# Mutating an antibody against a Maritalea host attachment protein

Target, a host attachment protein from Maritalea: MKSVSRRILVASSTMARFFDHLGVGKGLAEIEDKMIERDYLRAQDIQSDAAGRSFASHGDGSSAMEPKTDPTAKAQKDFATELAERLDVDATNKEFENLIIIAAPSMLGDIRNALSDGVKKKVEHELAKDLTHIPPSKIGKHLDDLLVV

Starting antibody Fv, numbered sequentially along each chain: VH: DVQLQESGPSLVKPSQTLSLTCSVTGDSVTSYGWSWIRKFPGNRLEYMGFVFRDGTTHYNPSLKSRISITRDTSKNQYYLDLNSVTTEDTATYYCANWYGDYWGQGTLVTVSA VL: DIVLTQSPATLSVTPGNSVSLSCRASQSVSNLFHWYQQKSHESPRLLIKYATTRASGIPSRFSGSGSGTDFTLSINSVETEDFGMYFCQQDLDDPYTFGGGTKLEIK

Backbone model:
Amino acid sequence: MKSVSRRILVASSTMARFFDHLGVGKGLAEIEDKMIERDYLRAQDIQSDAAGRSFASHGDGSSAMEPKTDPTAKAQKDFATELAERLDVDATNKEFENLIIIAAPSMLGDIRNALSDGVKKKVEHELAKDLTHIPPSKIGKHLDDLLVV
Amino acid sequence: DVQLQESGPSLVKPSQTLSLTCSVTGDSVTSYGWSWIRKFPGNRLEYMGFVFRDGTTHYNPSLKSRISITRDTSKNQYYLDLNSVTTEDTATYYCANWYGDYWGQGTLVTVSA
Amino acid sequence: DIVLTQSPATLSVTPGNSVSLSCRASQSVSNLFHWYQQKSHESPRLLIKYATTRASGIPSRFSGSGSGTDFTLSINSVETEDFGMYFCQQDLDDPYTFGGGTKLEIK
Repeated sequence: MKSVSRRILVASSTMARFFDHLGVGKGLAEIEDKMIERDYLRAQDIQSDAAGRSFASHGDGSSAMEPKTDPTAKAQKDFATELAERLDVDATNKEFENLIIIAAPSMLGDIRNALSDGVKKKVEHELAKDLTHIPPSKIGKHLDDLLVV
Repeated sequence: DVQLQESGPSLVKPSQTLSLTCSVTGDSVTSYGWSWIRKFPGNRLEYMGFVFRDGTTHYNPSLKSRISITRDTSKNQYYLDLNSVTTEDTATYYCANWYGDYWGQGTLVTVSA
Repeated sequence: DIVLTQSPATLSVTPGNSVSLSCRASQSVSNLFHWYQQKSHESPRLLIKYATTRASGIPSRFSGSGSGTDFTLSINSVETEDFGMYFCQQDLDDPYTFGGGTKLEIK
């Protein structure tokens, strides 16, 4: 199976899209059958990154203990773990040589935290942006600083 | 196991260039992004800059045109150059991988006439 | 630049007691936030990564909490080897920045 030079993950708390950079000036090809969306994150109490500020007020005035897991935060961490496991499998199968990760800030942190050492060594660059809603034809403009699409 | 070791002069005169080397063993210098951090007298830490695996550099604006971070894959090393030093650049200098889980032991550099 | 403000600057504690250290960011850093420990004559040691995850080899008496702008490092039942400096750090936005540190010392 032929390895690609660079794979690009674009993720949010609920969605992941994968692209291959086919060569300098050759554009990006979305790998549509690898796209992932997680419905259990859409429960009425689950919030997007844009609404995530409503969680910032988890006031516990006693002993400064925060042992309880926020269900939304756990769902995002579980999804980040799933993406990291997918990347590890694909790297082990030698599908790509280098990786760029583009994700909303909290999702980027969760993905980083979940990556295996093998995948970490393939991470070429990161970008703290949610681009999952950008049409495939326009994703390249957001990457102009990183590569010649 | 990854190990980092800083090397270079312990004394540099004002207006000169401070040049430090970080030697990487246990893995390739191409396996990670790499950082330089310094600790001033009085325990203040400053993130000086870093380089991603793709060669893209990011420098602290306070160091702007004075700083350069480069790599040499044949020697498995990366470098800090800091131009036009003053006594305010006296610090312990650390190399580290970008993720922050591997650090050198640090090297004290004094800038003095 | 994102400013990280740590408080208190110095915290005196008797071994066996528990403490909390605070770090406030001037703007949200989400969970791209880490705690380091630095003892005298040692390099910084990654303690808590991504606000809440203990780094490899870190004892369970250390825990981190918070997100966005307000972060807390908790040390349950402080041991004598825990005395030293503690720094918070953000890596959301360039330049990456450290807090001014909290010195943890014996009471």

All structures and outcomes here are computed predictions, and none has been confirmed by experiment.

## Heavy D101Y

Problem: Heavy Asp101, in CDR-H3, just grazes target Lys120. How does tyrosine fare here?

Solution: The mutant ranks far worse, and the starting design remains the template. No reliable binding mode emerges. So slight a contact hardly explains this, though the aspartate may support the loop's shape or offset the lysine's charge.

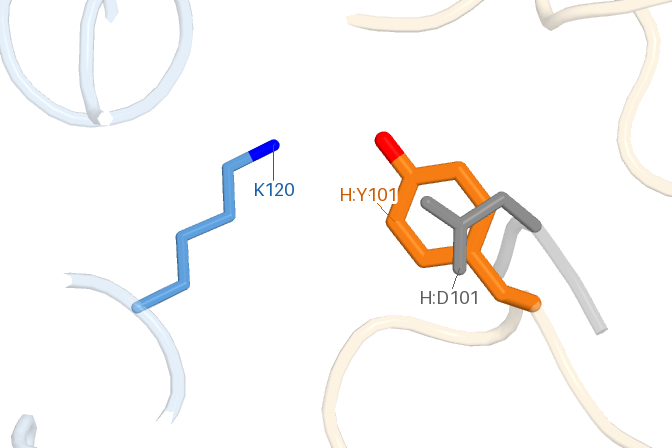
Heavy D101Y near target Lys120, with the old side chain gray, the new one orange and target residues blue. The close-ups each come from a single predicted structure, whose polar contacts are dashed; some don't hold up in repeat predictions, and the text doesn't count them.

## Light S30R and D91S

Problem: Light Ser30 in CDR-L1 rests against target Pro105 and Ser106, while light Asp91 in CDR-L3 forms a salt bridge with target Arg112. What follows from changing both?

Solution: The calculation strongly disfavors the pair, so the template stays. The complex cannot be placed with confidence. Losing the salt bridge is a plausible cause, as is crowding by the new arginine, but neither mutation is tested alone.

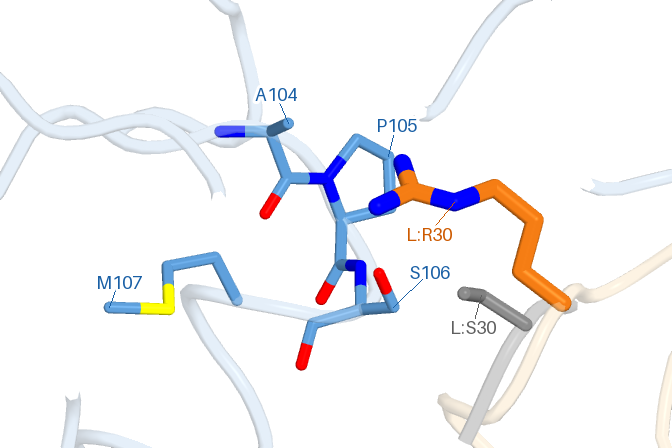
Light S30R, overlaid on the template's pose, beside target Pro105 and Ser106.

## Heavy W98N

Problem: Heavy Trp98 in CDR-H3 lies against target Arg112 and Glu126. Can a small polar residue serve these charged neighbors?

Solution: This mutant is far inferior by the score and is dropped. Its pose is uncertain. Asparagine probably cannot replace the broad aromatic surface that fills this space.

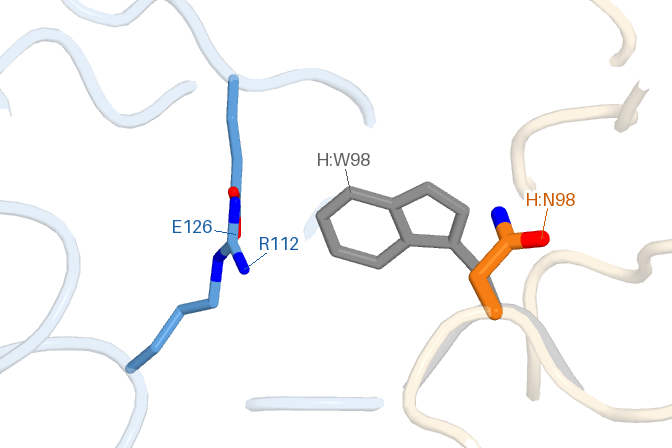
Heavy W98N, overlaid on the template's pose, with target Arg112 and Glu126.

## Heavy Y99F

Problem: Heavy Tyr99, also in CDR-H3, touches target Arg112 and Lys120. What does removing its hydroxyl do?

Solution: The mutant is predicted to bind much more weakly and is set aside. Phe99 retains only the Lys120 contact. Heavy Trp98 also loses target Arg112, and heavy Arg53 loses target Val123. The site may need more reach or polarity than phenylalanine offers.

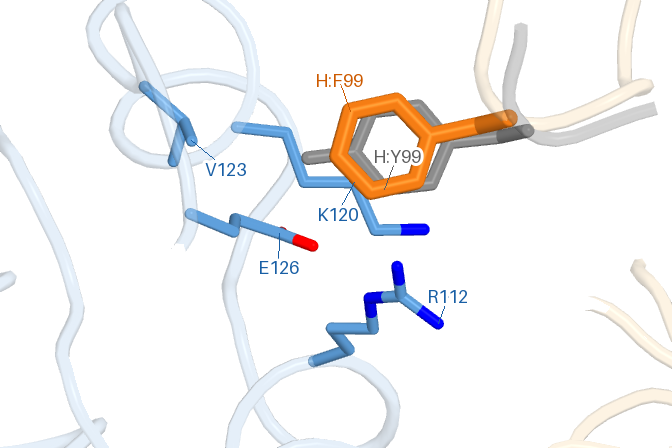
Heavy Y99F among target Arg112, Lys120, Val123 and Glu126.

## Heavy S31N

Problem: Heavy Ser31 in CDR-H1 sits against target Lys121. What happens with a somewhat larger polar side chain?

Solution: The mutant ranks higher and becomes the template. Asn31 touches the same lysine, while heavy Tyr32 loses its contact there. The amide may fit the lysine better, but the contacts offer no clear explanation.

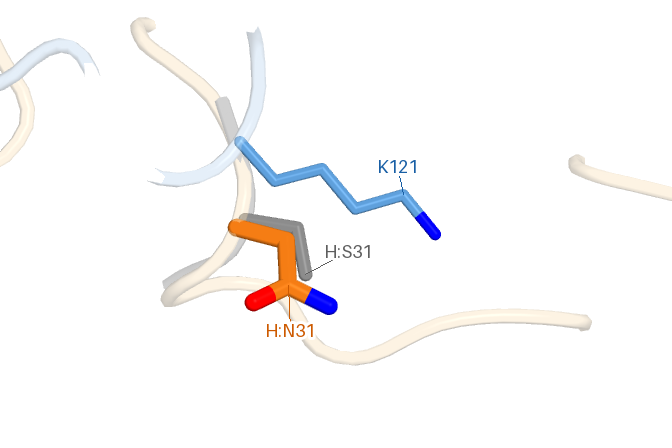
Heavy S31N beside target Lys121.

## Heavy F52Y

Problem: Heavy Phe52 in CDR-H2 leans on target His125. How is an added hydroxyl received?

Solution: The mutant ranks far lower, leaving the template unchanged. Tyr52 still meets His125, but the pose moves. Heavy Arg53 loses its hydrogen bond to the target Val123 backbone, and heavy Asp54 loses its bond to His125. A hydroxyl at the ring's tip may fit poorly, displacing the loop.

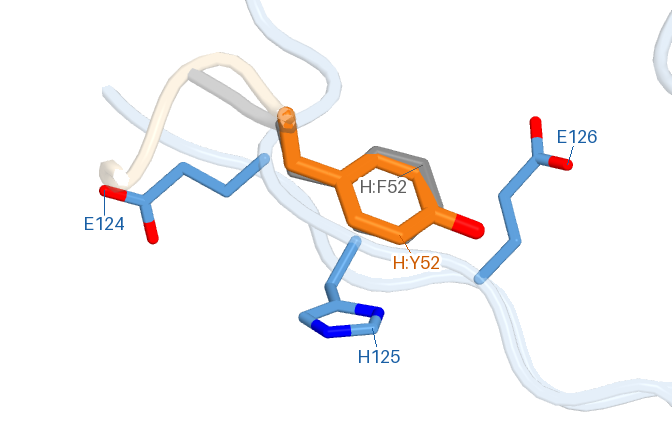
Heavy F52Y with target Glu124, His125 and Glu126.

## Heavy Y99D and light S30Q

Problem: In this template, heavy Tyr99 touches target Arg112 and Lys120 and hydrogen-bonds to target Glu126. Light Ser30 adjoins target Pro105 and Ser106. How do an acid and an amide compare?

Solution: The pair is heavily disfavored by the calculation and is discarded. No dependable pose is found. Aspartate could attract the basic residues, but it gives up the ring and may repel Glu126. Glutamine's share of the loss is unknown.

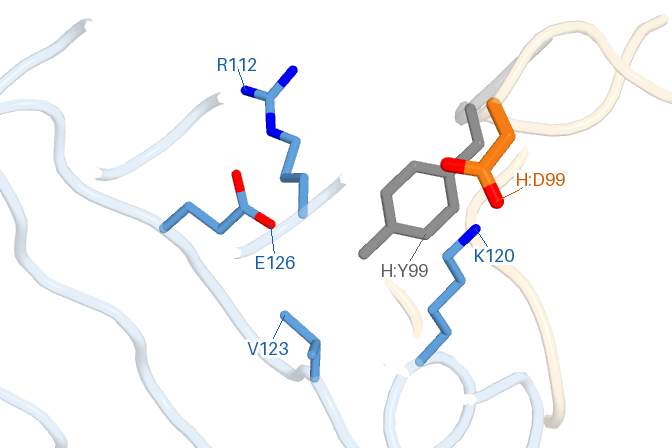
Heavy Y99D, overlaid on the template's pose, near target Arg112, Lys120 and Glu126.

## Heavy Y99L and light L32W

Problem: Heavy Tyr99 has the same partners, and light Leu32 in CDR-L1 touches target Pro105. What if the first shrinks and the second grows?

Solution: The mutant ranks much worse, and the template holds. The binding arrangement is again unresolved. Leucine lacks tyrosine's reach and hydrogen bonding, and tryptophan may crowd the helix at Pro105. Either could be responsible.

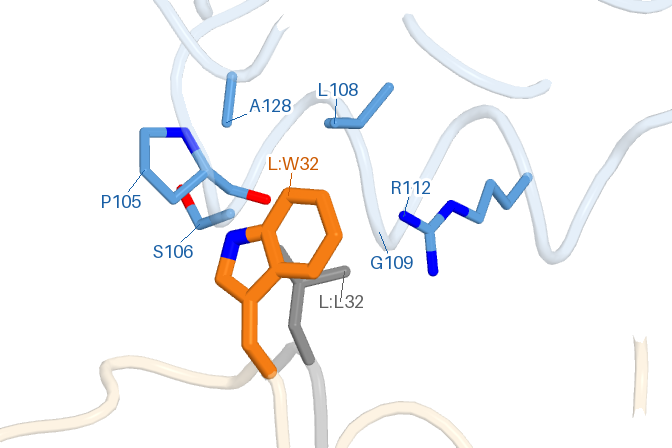
Light L32W, overlaid on the template's pose, near target Pro105, Gly109 and Arg112.

## Heavy F52W and W98Y

Problem: Heavy Phe52 contacts target His125, and heavy Trp98 contacts target Arg112 and Glu126. What comes of exchanging both for other aromatics?

Solution: The mutant is predicted to bind more tightly, and both mutations enter the template. Trp52 spans His125 and Glu126, while Tyr98 lies against Arg112 and hydrogen-bonds to it. Wider coverage of the target strand and the new bond may both help, though their effects cannot be separated.

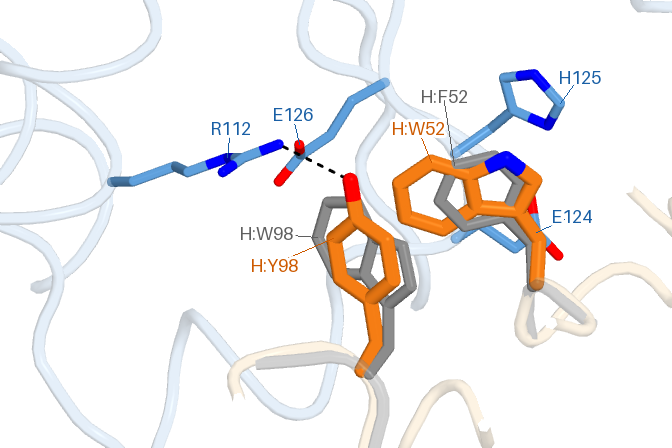
Heavy F52W and W98Y with target Arg112, His125 and Glu126.

## Heavy H58S and Y99W

Problem: Heavy His58 in CDR-H2 has no consistent target contact. Heavy Tyr99 now touches target Arg112 and hydrogen-bonds to target Glu126. How do serine and tryptophan perform?

Solution: The calculation favors this mutant, which becomes the template. Trp99 reaches target Arg112, Lys120 and Val123, while Ser58 makes no lasting contact. Heavy Trp52 and Thr56 gain hydrogen bonds to target His125, and heavy Tyr32 regains target Lys121. The larger ring plausibly fills the site better, but Ser58 could contribute indirectly.

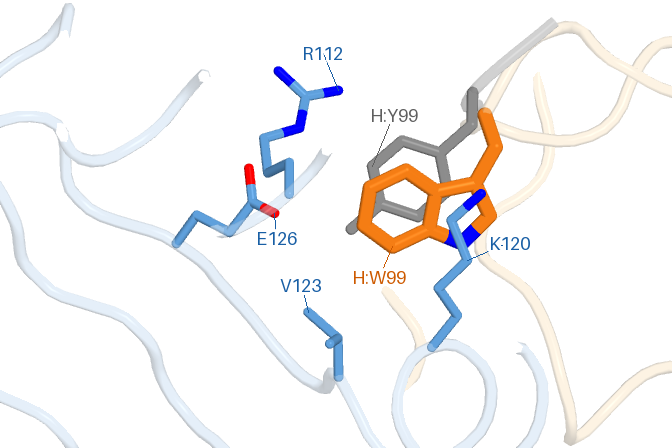
Heavy Y99W among target Arg112, Lys120, Val123 and Glu126.

## Light T53L

Problem: Light Thr53 in CDR-L2 touches and hydrogen-bonds to target Asn113. What does a nonpolar replacement do?

Solution: The mutant ranks far lower and is not kept. The pose changes, leaving Leu53 only brushing target Arg38 and Tyr40, and contacts are lost on both antibody chains. Leucine cannot form the side-chain hydrogen bond, which probably helps position the light chain.

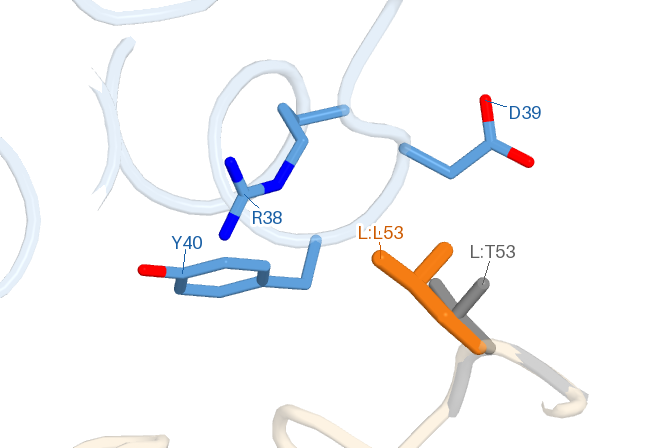
Light T53L near target Arg38 and Tyr40, with the template overlaid on the new pose.

## Heavy D54S

Problem: Heavy Asp54 in CDR-H2 hydrogen-bonds to target His125 but sits against the like-charged target Glu124. What is the effect of a neutral serine?

Solution: The mutant ranks about the same, so the template is retained. Ser54 still touches Glu124 without the repulsion, but neither it nor heavy Thr56 hydrogen-bonds to His125. The relief and the losses may cancel.

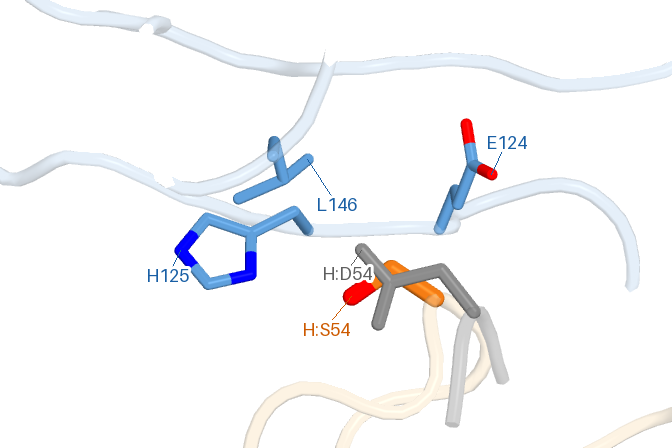
Heavy D54S beside target Glu124 and His125.

## Heavy N31W and D54I

Problem: Heavy Asn31 rests on target Lys121, and heavy Asp54 meets target Glu124 and His125. How do hydrophobic residues fare at both positions?

Solution: The mutant is inferior by the score, and neither mutation is carried forward. Trp31 keeps the Lys121 contact. Ile54 touches target Glu124 and Leu147 and forms a backbone hydrogen bond with Glu124, but has none to His125. Heavy Asp101 also gains a salt bridge to target Lys120. The contacts do not explain the decline, and neither mutation can be singled out.

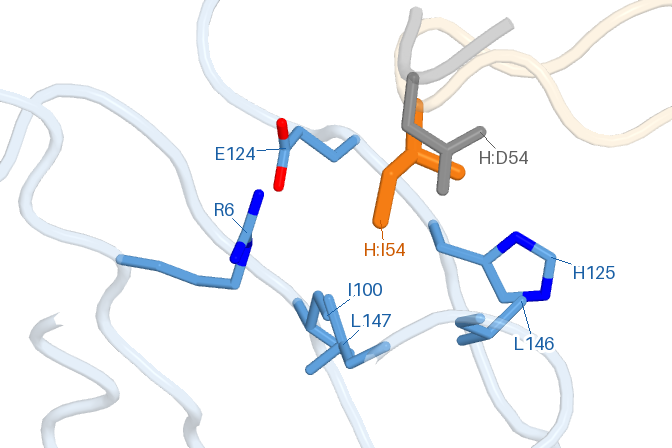
Heavy D54I near target Glu124, His125 and Leu147.

## Light Y50W

Problem: Light Tyr50 in CDR-L2 covers target Gly109, Arg112 and Asn113 and hydrogen-bonds to Arg112. How does a larger ring compare?

Solution: Predicted binding is much weaker, so the template stands. Trp50 covers the same residues without the hydrogen bond. Heavy Tyr98 also loses a hydrogen bond to target Glu126, and heavy Trp99 loses target Val123. The bulkier ring may disturb neighboring CDR-H3.

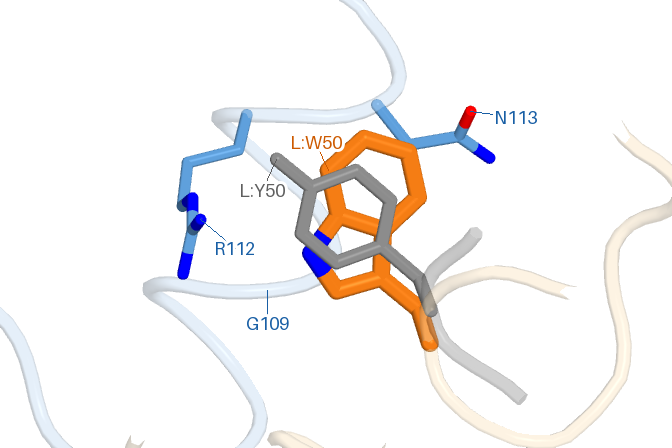
Light Y50W against target Gly109, Arg112 and Asn113.

## What this target wants

The best design carries heavy S31N, F52W, H58S, W98Y and Y99W with the original light chain. It ranks far better than the start, and its interface is predicted with confidence.

Its sequence is: VH: DVQLQESGPSLVKPSQTLSLTCSVTGDSVTNYGWSWIRKFPGNRLEYMGFVWRDGTTSYNPSLKSRISITRDTSKNQYYLDLNSVTTEDTATYYCANYWGDYWGQGTLVTVSA VL: DIVLTQSPATLSVTPGNSVSLSCRASQSVSNLFHWYQQKSHESPRLLIKYATTRASGIPSRFSGSGSGTDFTLSINSVETEDFGMYFCQQDLDDPYTFGGGTKLEIK

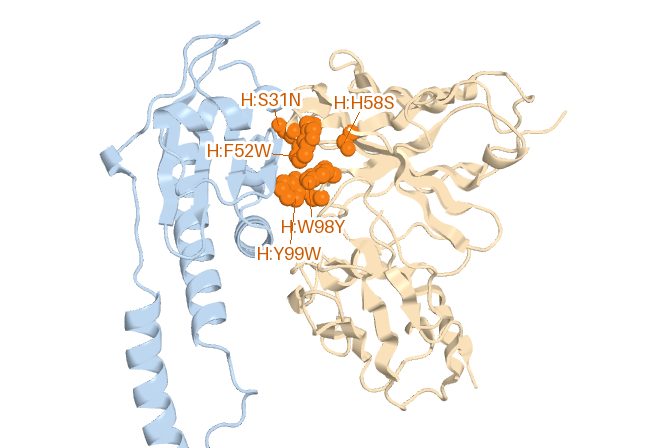
The final complex, with the target pale blue, the antibody pale orange and mutated side chains as orange spheres.

Around target Arg112, Lys120 and Glu126, the predictions favor aromatics with a polar group: heavy Tyr98 and Trp99, and light Tyr50. Light Asp91 supplies an opposite charge for Arg112. Along the same helix, they favor keeping light Thr53 as a hydrogen-bond partner for target Asn113, and tentatively the modest-sized light Ser30 and Leu32 beside target Pro105.

At target His125, the preferred design uses heavy Trp52, supported by polar heavy Asp54 and Thr56, although serine serves about equally at 54. Heavy Asn31 is favored beside target Lys121. Heavy Arg53 hydrogen-bonds to the target backbone from Lys121 to Val123, and heavy Asp27 pairs with Lys121, though neither is tested by mutation.

The predictions argue against tyrosine at heavy 52 or 101, asparagine at heavy 98, phenylalanine and probably smaller residues at heavy 99, tryptophan at light 50 and leucine at light 53. Even a conservative aromatic swap can be costly, so each ring needs matching to its own site.